Recognition of a CGNR zinc finger protein by a helical minibinder

The surface covered by the starting binder was made largely of loops, with aromatic side chains lying among threonines and acidic groups. It belonged to a zinc finger CGNR domain-containing protein from Actinomycetes, and the sequence used may represent a single domain. All structures and binding outcomes described here were computed, not measured.

Target: MLALVPVVNALDPWITQGAEPGVAPGALERLRALLNTDNRFHGVDTLAEAPAPLRALRDALRAFVVDGDPAALDDEAARRRVVLRVGPDGPRLTPADEDDDLARLLVVVLDEHREGRLQRLKACANPACQWVYYDASRNRSGRWCSMGECGDVMKARAYRARART

Starting binder, 79 residues: GISWHDKHYIRVVVKQVLREYIKENGIKNPKELLSEETLEKLVDFLMEKLKKLLSKGVKMKDIEKLIRKYIKEFVKQNQ

Predicted complex (target, then binder):
């Protein structure tokens, strides 16, 4: 058995998995956590001290997932080599270089897209938020990081104001 | 105002500082200090301590320095 390449584990110093709202299933959660290192609400980049290629891949992935713009991600993919391997579970793409963490991350992106899960990552439609969340709704119709968070902010404030009178 | 964004960022800083503190000080029970329970308690403590500053819109960079101070105080008191 090949040792697990730590591209997933190499993200651990930089990312926070399980951050509500909008936690994604499985390997997709690590991609969501990576995207949220570009914290648009606070204007802070928590990958600022990470290797530049990781930041570049994050930014390219965001452009694809959020804006539907594949160009930068295609450029990142073109720099990496993947190969077809056939195992007991059938054919799959793998990094040609087992130590290429960014190629491994790209394979995760491919697999999650093929499974229809990547398409459920969205940025919150509130411009002041832009948090990347997993849209679990049946029709992929979510617009907000959570149903009651950004859409209901004024509603909750109006309720609290009335409660004080 | 205070938001879940503030809590998330504070959680990121807490994890970074705890890892640094453990390395620097040879903490004898590092698994307990890094437990999810301890992490959430520390984050909740910091959210309450910083509530006034966060509501005034203090920059997260300036709050990070204060967070580092409070984490070290918290860990000291619970050793």
């Amino acid at each position: 058995m090949l040792a697990l390449v730590p591209v997933v584990n190499a993200l651990d110093p930089w990312i926070t998995q399980g951050a509500e709202p909008g936690v994604a299933p499985g390997a997709l959660e690590r991609l969501r956590a990576l995207l949220n290192t570009d914290n648009r609400f606070h204007g802070v980049d928590t990958l600022a001290e990470a290797p530049a290629p990781l930041r570049a891949l994050r930014d390219a992935l965001r452009a694809f997932v959020v804006d539907g713009d594949p160009a930068a991600l295609d450029d990142e993919a073109a720099r990496r080599r993947v190969v077809l391997r056939v195992g007991p579970d059938g054919p799959r793409l793998t990094p040609a270089d087992e130590d290429d963490d960014l190629a491994r991350l790209l394979v995760v992106v491919l697999d999650e897209h093929r499974e229809g899960r990547l398409q459920r990552l969205k940025a919150c439609a509130n411009p002041a938020c832009q948090w990347v969340y997993y849209d679990a709704s049946r029709n992929r119709s979510g617009r907000w990081c959570s149903m009651g968070e950004c859409g209901d902010v004024m509603k909750a404030r109006a309720y609290r104001a009335r409660a004080r009178t | 105002g205070i938001s879940w964004h503030d809590k998330h960022y504070i959680r990121v800083v807490v994890k970074q500082v705890l890892r640094e503190y453990i390395k620097e000080n040879g903490i004898k029970n590092p698994k307990e200090l890094l437990s999810e329970e301890t992490l959430e308690k520390l984050v909740d403590f910091l959210m309450e301590k910083l509530k006034k500053l966060l509501s005034k819109g203090v920059k997260m960079k300036d709050i990070e320095k204060l967070i580092r101070k409070y984490i070290k105080e918290f860990v000291k008191q619970n050793q």

The binder initially made most of its contacts through its first helix. Each mutant was built from and compared with the baseline, the best design up to that point. All changes were in the binder.

The first mutant was H5→F/M60→P. Binder H5 in helix 1 lay against target F41 and W131 and made a backbone hydrogen bond to target H42, which binder M60 in helix 3 also touched. With these changes, predicted engagement was severely impaired, and no reliable complex emerged. Losing the polar imidazole or putting proline into a helix could each have been responsible.

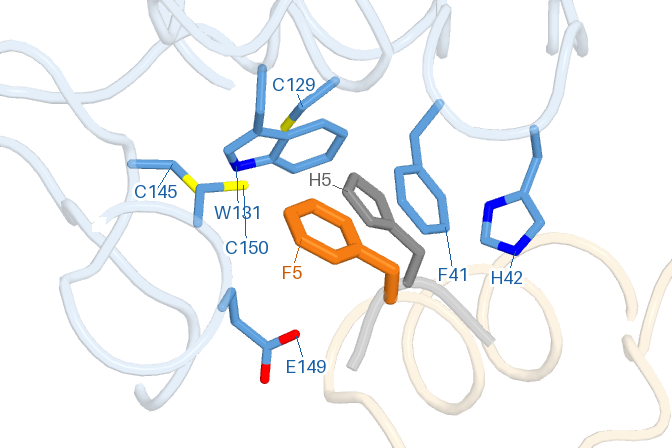
H5→F near target F41, H42 and W131, with the old side chain gray, the new one orange and target residues blue. Here and below, any dashes link polar atoms that lie close in one sampled model; the text counts only contacts that most of the models share.

In H5→W/D6→S/K15→L/R19→H, binder H5 was replaced along with three residues that only grazed the target: D6 at F41 and H42, K15 at I15 and T16, and R19 at D12 and P13. Relative to the baseline, this was predicted to be a far poorer binder. Its placement was uncertain. Tryptophan may have crowded position 5, but the changes could not be separated.

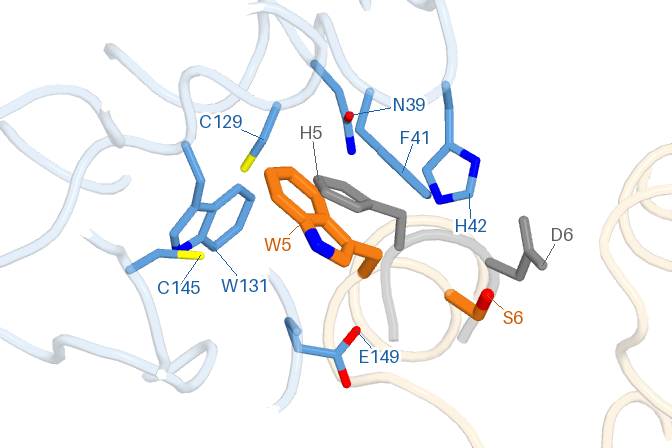
H5→W/D6→S near target F41, H42 and W131.

H5→S/M60→L put a small polar residue where the binder had met target F41 and W131, and a branched one where it had met target H42. The pair greatly weakened predicted binding, leaving no dependable pose. Serine probably covered too little of the aromatic surface, although leucine may have contributed.

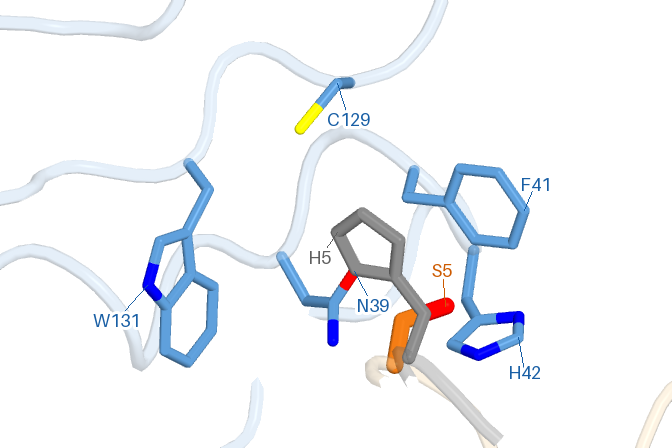
H5→S laid onto the baseline pose, near target F41, H42 and W131.

W4→K/R19→N altered opposite ends of the helix 1 contact. Binder W4 rested on target P21, W131 and C145 and hydrogen-bonded to E149, while binder R19 skimmed target D12 and P13. Engagement was predicted to be enhanced, and this mutant became the baseline. The binder shifted, bringing K4 against target P21 and M147 and N19 against target P13. Binder H8 reached target E20 and binder K15 bonded to the backbone of target D12, while binder H5 and M60 released target H42. A flexible cation may have suited this acidic neighborhood, but neither change was tested alone.

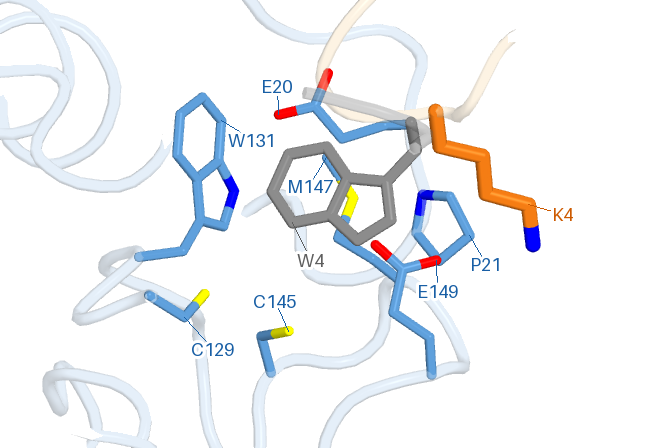
W4→K near target E20, P21, M147 and E149.

K4→Y returned a ring to the binder position touching target P21 and M147. It made a poorer binder than the baseline in the prediction. Tyrosine contacted target E20, P21 and E149, with a backbone hydrogen bond to E149, but binder H8 lost target E20 and binder V12 lost target T16. The ring apparently made local gains at the expense of the fit farther along the helix.

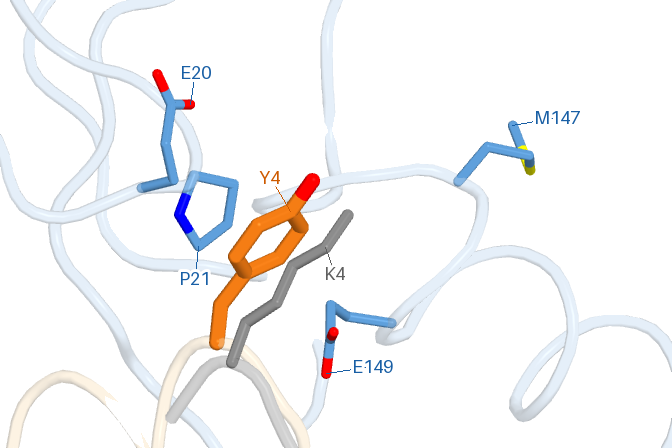
K4→Y near target E20, P21, M147 and E149.

H5→K replaced a binder histidine that now lay on target F41, W131 and M147 and hydrogen-bonded to E149. The change improved predicted binding and was carried forward. Lysine lay along target F41, C129 and W131 and formed a salt bridge with E149. It probably satisfied both parts of the site, its methylene chain covering the nonpolar surface and its amine pairing with the carboxylate.

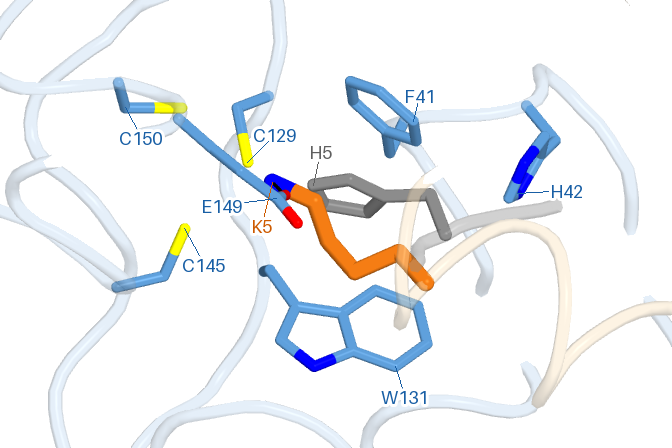
H5→K near target F41, C129, W131 and E149.

R11→K/E20→Q changed two helix 1 residues: binder R11 touched target T16, and binder E20 had no persistent partner. With both in place, modelled engagement was badly impaired. Neither new residue held a contact, binder K15 left target P13, and binder K56 left target F41 and H42. Lysine may have been a poor substitute for arginine's longer reach and flat guanidinium group, though its effect was not isolated.

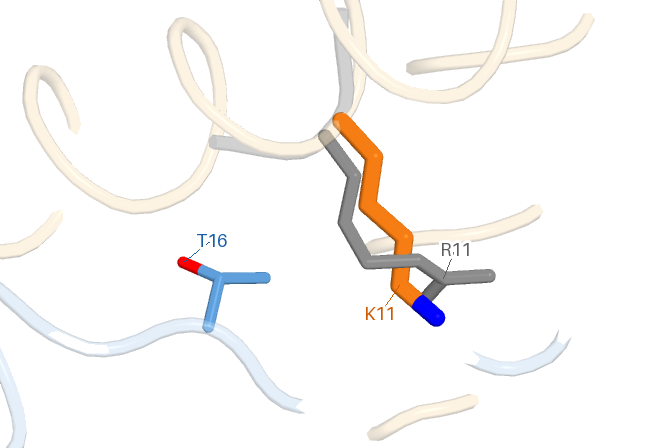
R11→K near target T16.

K4→L/Q16→R came next. Binder K4 touched target E20 and P21 and made a backbone hydrogen bond to E149, while binder Q16 lay on target W14 and bonded to the backbone of T46. Against the baseline, the mutant was a much poorer predicted binder. Both replacements kept those contacts, and the departure of binder K15 from target P13 hardly explained so large a decline. Removing a positive charge near the target's glutamates was one possible cause.

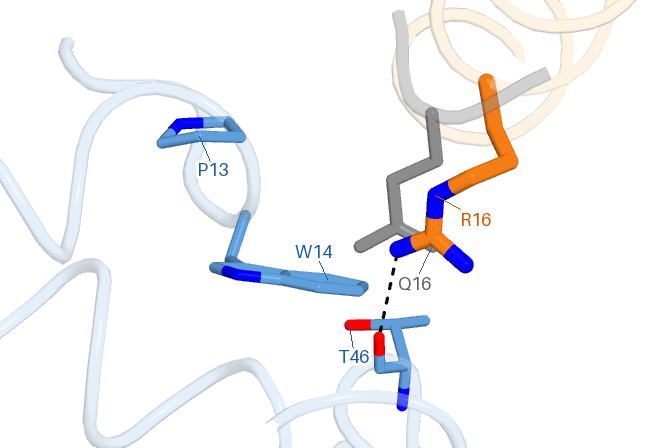
Q16→R near target P13, W14 and T46.

D6→E/H8→R lengthened two binder side chains. D6 hydrogen-bonded to target H42, and H8 sat among target T16, E20 and W131. The changes sharply weakened predicted binding, and the binder could not be placed with confidence. Either longer side chain may have overshot its partners.

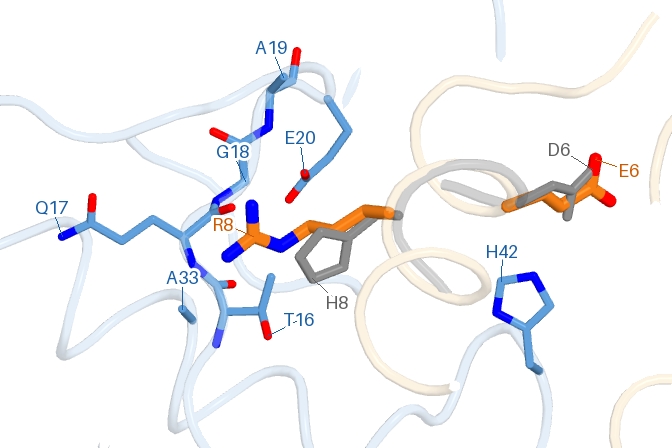
D6→E/H8→R laid onto the baseline pose, near target T16, E20 and H42.

K5→R/D6→E/H8→I/R11→V touched the binder's salt bridge to target E149, its hydrogen bond to target H42, and its packing around target T16 and W131. Engagement was expected to be heavily impaired. No trustworthy arrangement was found, even though position 5 remained positive. The β-branched isoleucine and valine may have destabilized the helix while removing polar groups, but no single cause could be assigned.

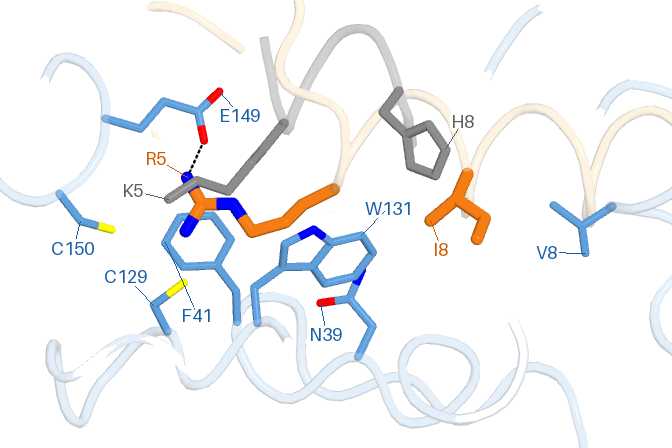
K5→R/H8→I near target F41, W131 and E149.

H8→Y/Q16→M replaced the binder histidine beside target T16, E20 and W131 and the glutamine bonded to the backbone of target T46. The computed result was a far poorer binder than the baseline. Tyrosine touched target T16, A19 and W131 but not E20, and binder V12 lost target T16. Methionine lay on target W14 and T46 without the hydrogen bond. Added hydrophobic surface apparently did not make up for the lost interactions.

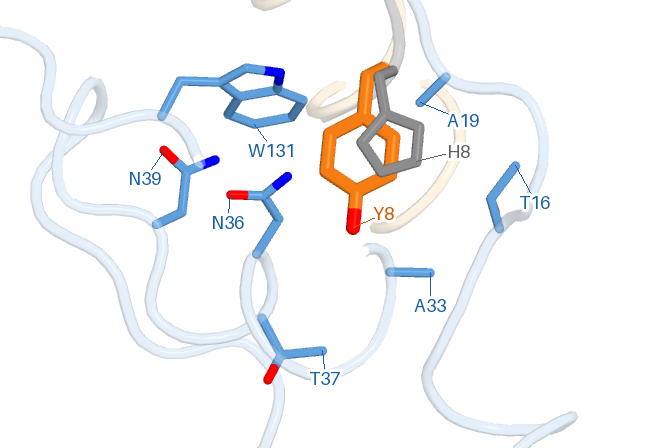
H8→Y near target T16, A19 and W131.

In S3→I/H8→R/Y9→M/N19→W, binder S3 came from the opening loop, where it brushed target F41 and E149. Binder H8 lay by target T16, E20 and W131, Y9 on target H42, V44 and T46, and N19 on target P13. The combination greatly weakened predicted binding and gave no credible pose. H8→R had appeared in an earlier mutant with the same fate, but losing the ring at position 9 was also a plausible cause.

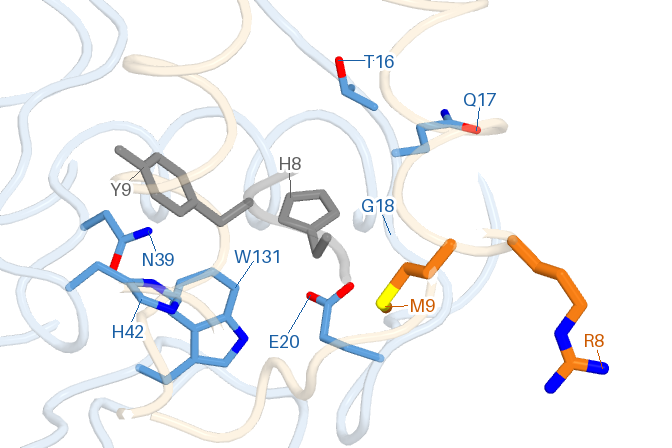
H8→R/Y9→M laid onto the baseline pose, near target T16, E20, H42 and W131.

H8→E alone put an acid at the binder position facing target T16, E20 and W131. Predicted engagement was impaired. Glutamate touched target A19 and E20 but neither T16 nor W131. Binder S3 gained a hydrogen bond to target E149, while binder K15 lost target P13 and its bonds to the backbone of target D12 and I15. In this setting, the lost ring packing and the proximity of like charges probably outweighed the gains.

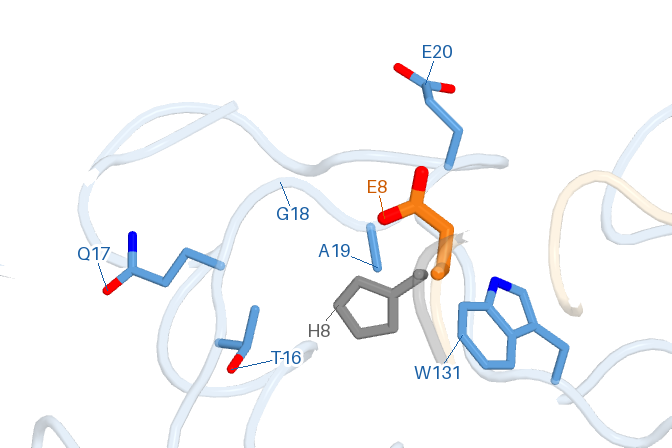
H8→E near target T16, A19, E20 and W131.

K5→P/Y9→F/Q16→K/L53→M altered binder residues that held target E149, the H42–T46 loop, and W14, together with helix 2 residue L53, which just reached target H42. It was predicted to bind far more poorly than the baseline, and its position was unresolved. Proline was the most obvious suspect, since it removed the salt bridge and could distort helix 1, but it was not tested alone.

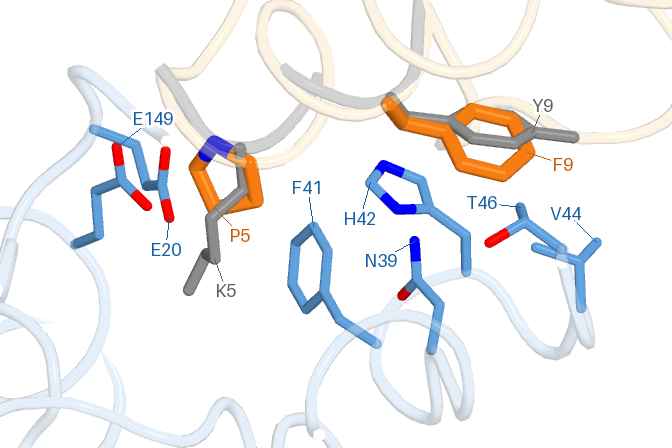
K5→P/Y9→F laid onto the baseline pose, near target F41, H42, V44 and E149.

H8→E/Y9→F/E20→Q/M60→W combined changes at binder H8, beside target T16, E20 and W131, and binder Y9, on target H42, V44 and T46, with changes at two residues lacking stable contacts. The set improved predicted binding and became the baseline. The binder shifted: E8 touched target E20, F9 lay on target H42 and V44, Q20 met target P13 and W14, and W60 packed against target H42. Binder K15 reached target L2 and the backbone of A3, and binder Q16 bonded to the backbone of target W14. Because H8→E alone had been unfavorable, the gain probably depended on its companions and the altered pose, which engaged the target's N-terminus.

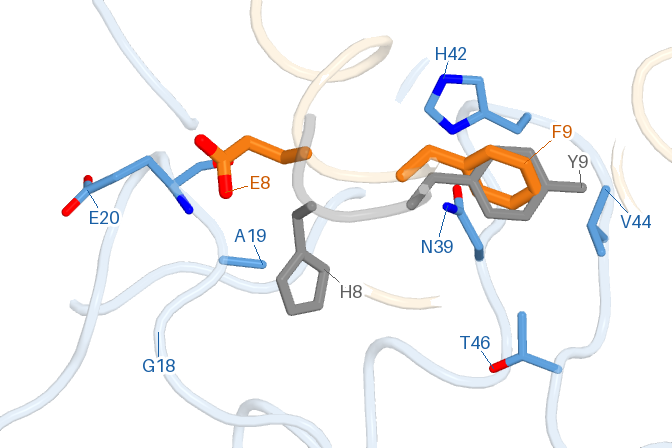
H8→E/Y9→F near target E20, H42, V44 and T46.

E64→Y changed a helix 3 residue resting on target V44. Predicted engagement was essentially preserved, and the change was not retained. Tyrosine added packing on target T46 and a hydrogen bond to its backbone, while binder K23 reached target A10. These extra contacts brought no clear benefit, perhaps because they lay at the rim of the interface.

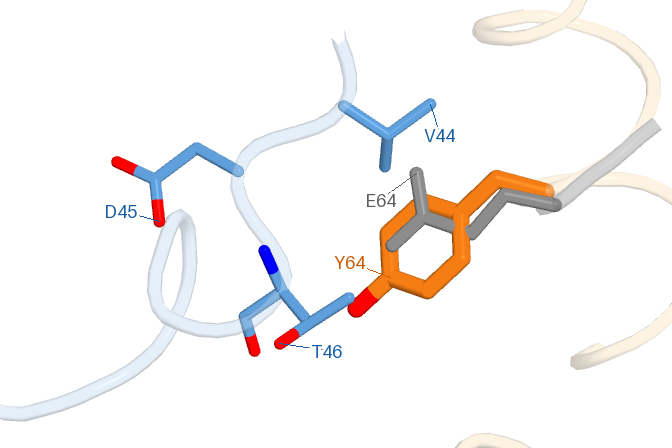
E64→Y near target V44, D45 and T46.

L54→I/K56→S altered two helix 2 residues with no lasting target contact. Relative to the baseline, the mutant was a poorer predicted binder. The pose moved, bringing binder I54 onto target H42 while S56 stayed free. Binder K15 lost target L2 and A3, and binder L18 lost target L4. Changes outside the interface had apparently loosened the hold on the target's N-terminus.

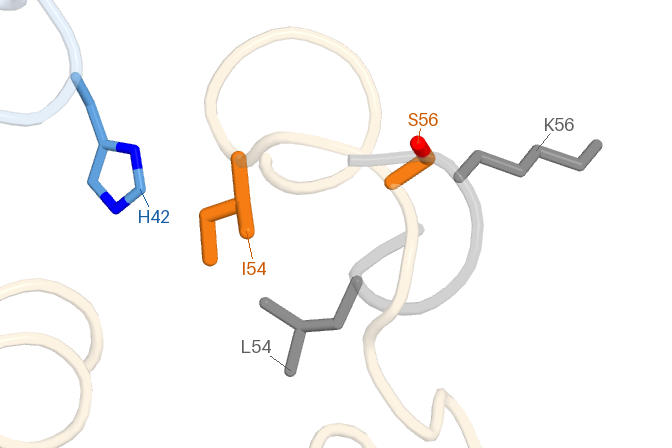
L54→I/K56→S near target H42, with the old binder laid onto the new pose.

The best design overall carried W4→K/H5→K/H8→E/Y9→F/R19→N/E20→Q/M60→W. It was predicted to bind far better than the start, with a confidently modelled interface.

Final binder: GISKKDKEFIRVVVKQVLNQYIKENGIKNPKELLSEETLEKLVDFLMEKLKKLLSKGVKWKDIEKLIRKYIKEFVKQNQ

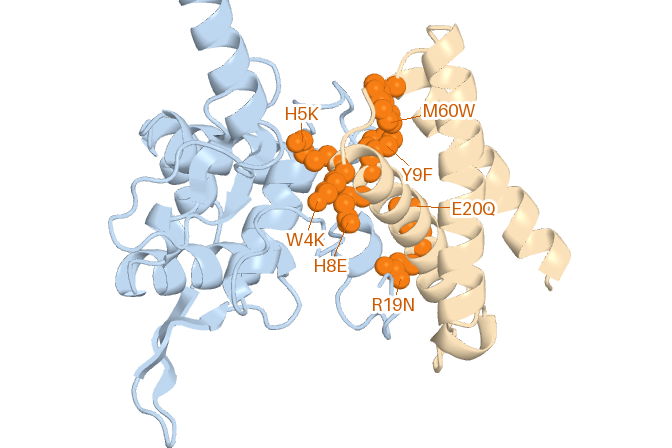
The final complex, with the target pale blue, the binder pale orange and side chains differing from the start as orange spheres.

The predictions favored a long helix anchored by lysines at binder positions 4 and 5. The clearest evidence was for K5, which packed on target F41 and C129 and paired with E149. Around target H42 and V44, the preferred design offered a hydrogen-bonding aspartate at binder position 6 and aromatic rings at 9 and 60. Amides at binder positions 16, 19 and 20 met the target's P13–W14 region, with Q16 bonding to the backbone of target W14 and T46. The target's nonpolar N-terminal stretch, including L2, L4 and V7, was covered by binder L18, I22, P30 and L39 and the long chains of R11, K15 and K23.

The predictions disfavored tyrosine in place of binder K4, and glutamate at position 8 without its accompanying changes. Mutants with helical prolines, other replacements at positions 5 and 8, or replacements of R11 or Q16 also fared badly, although those changes always came with others. Additional local contacts did not reliably help, and the favored binder was one that held target E149, the H42 loop and the N-terminus together.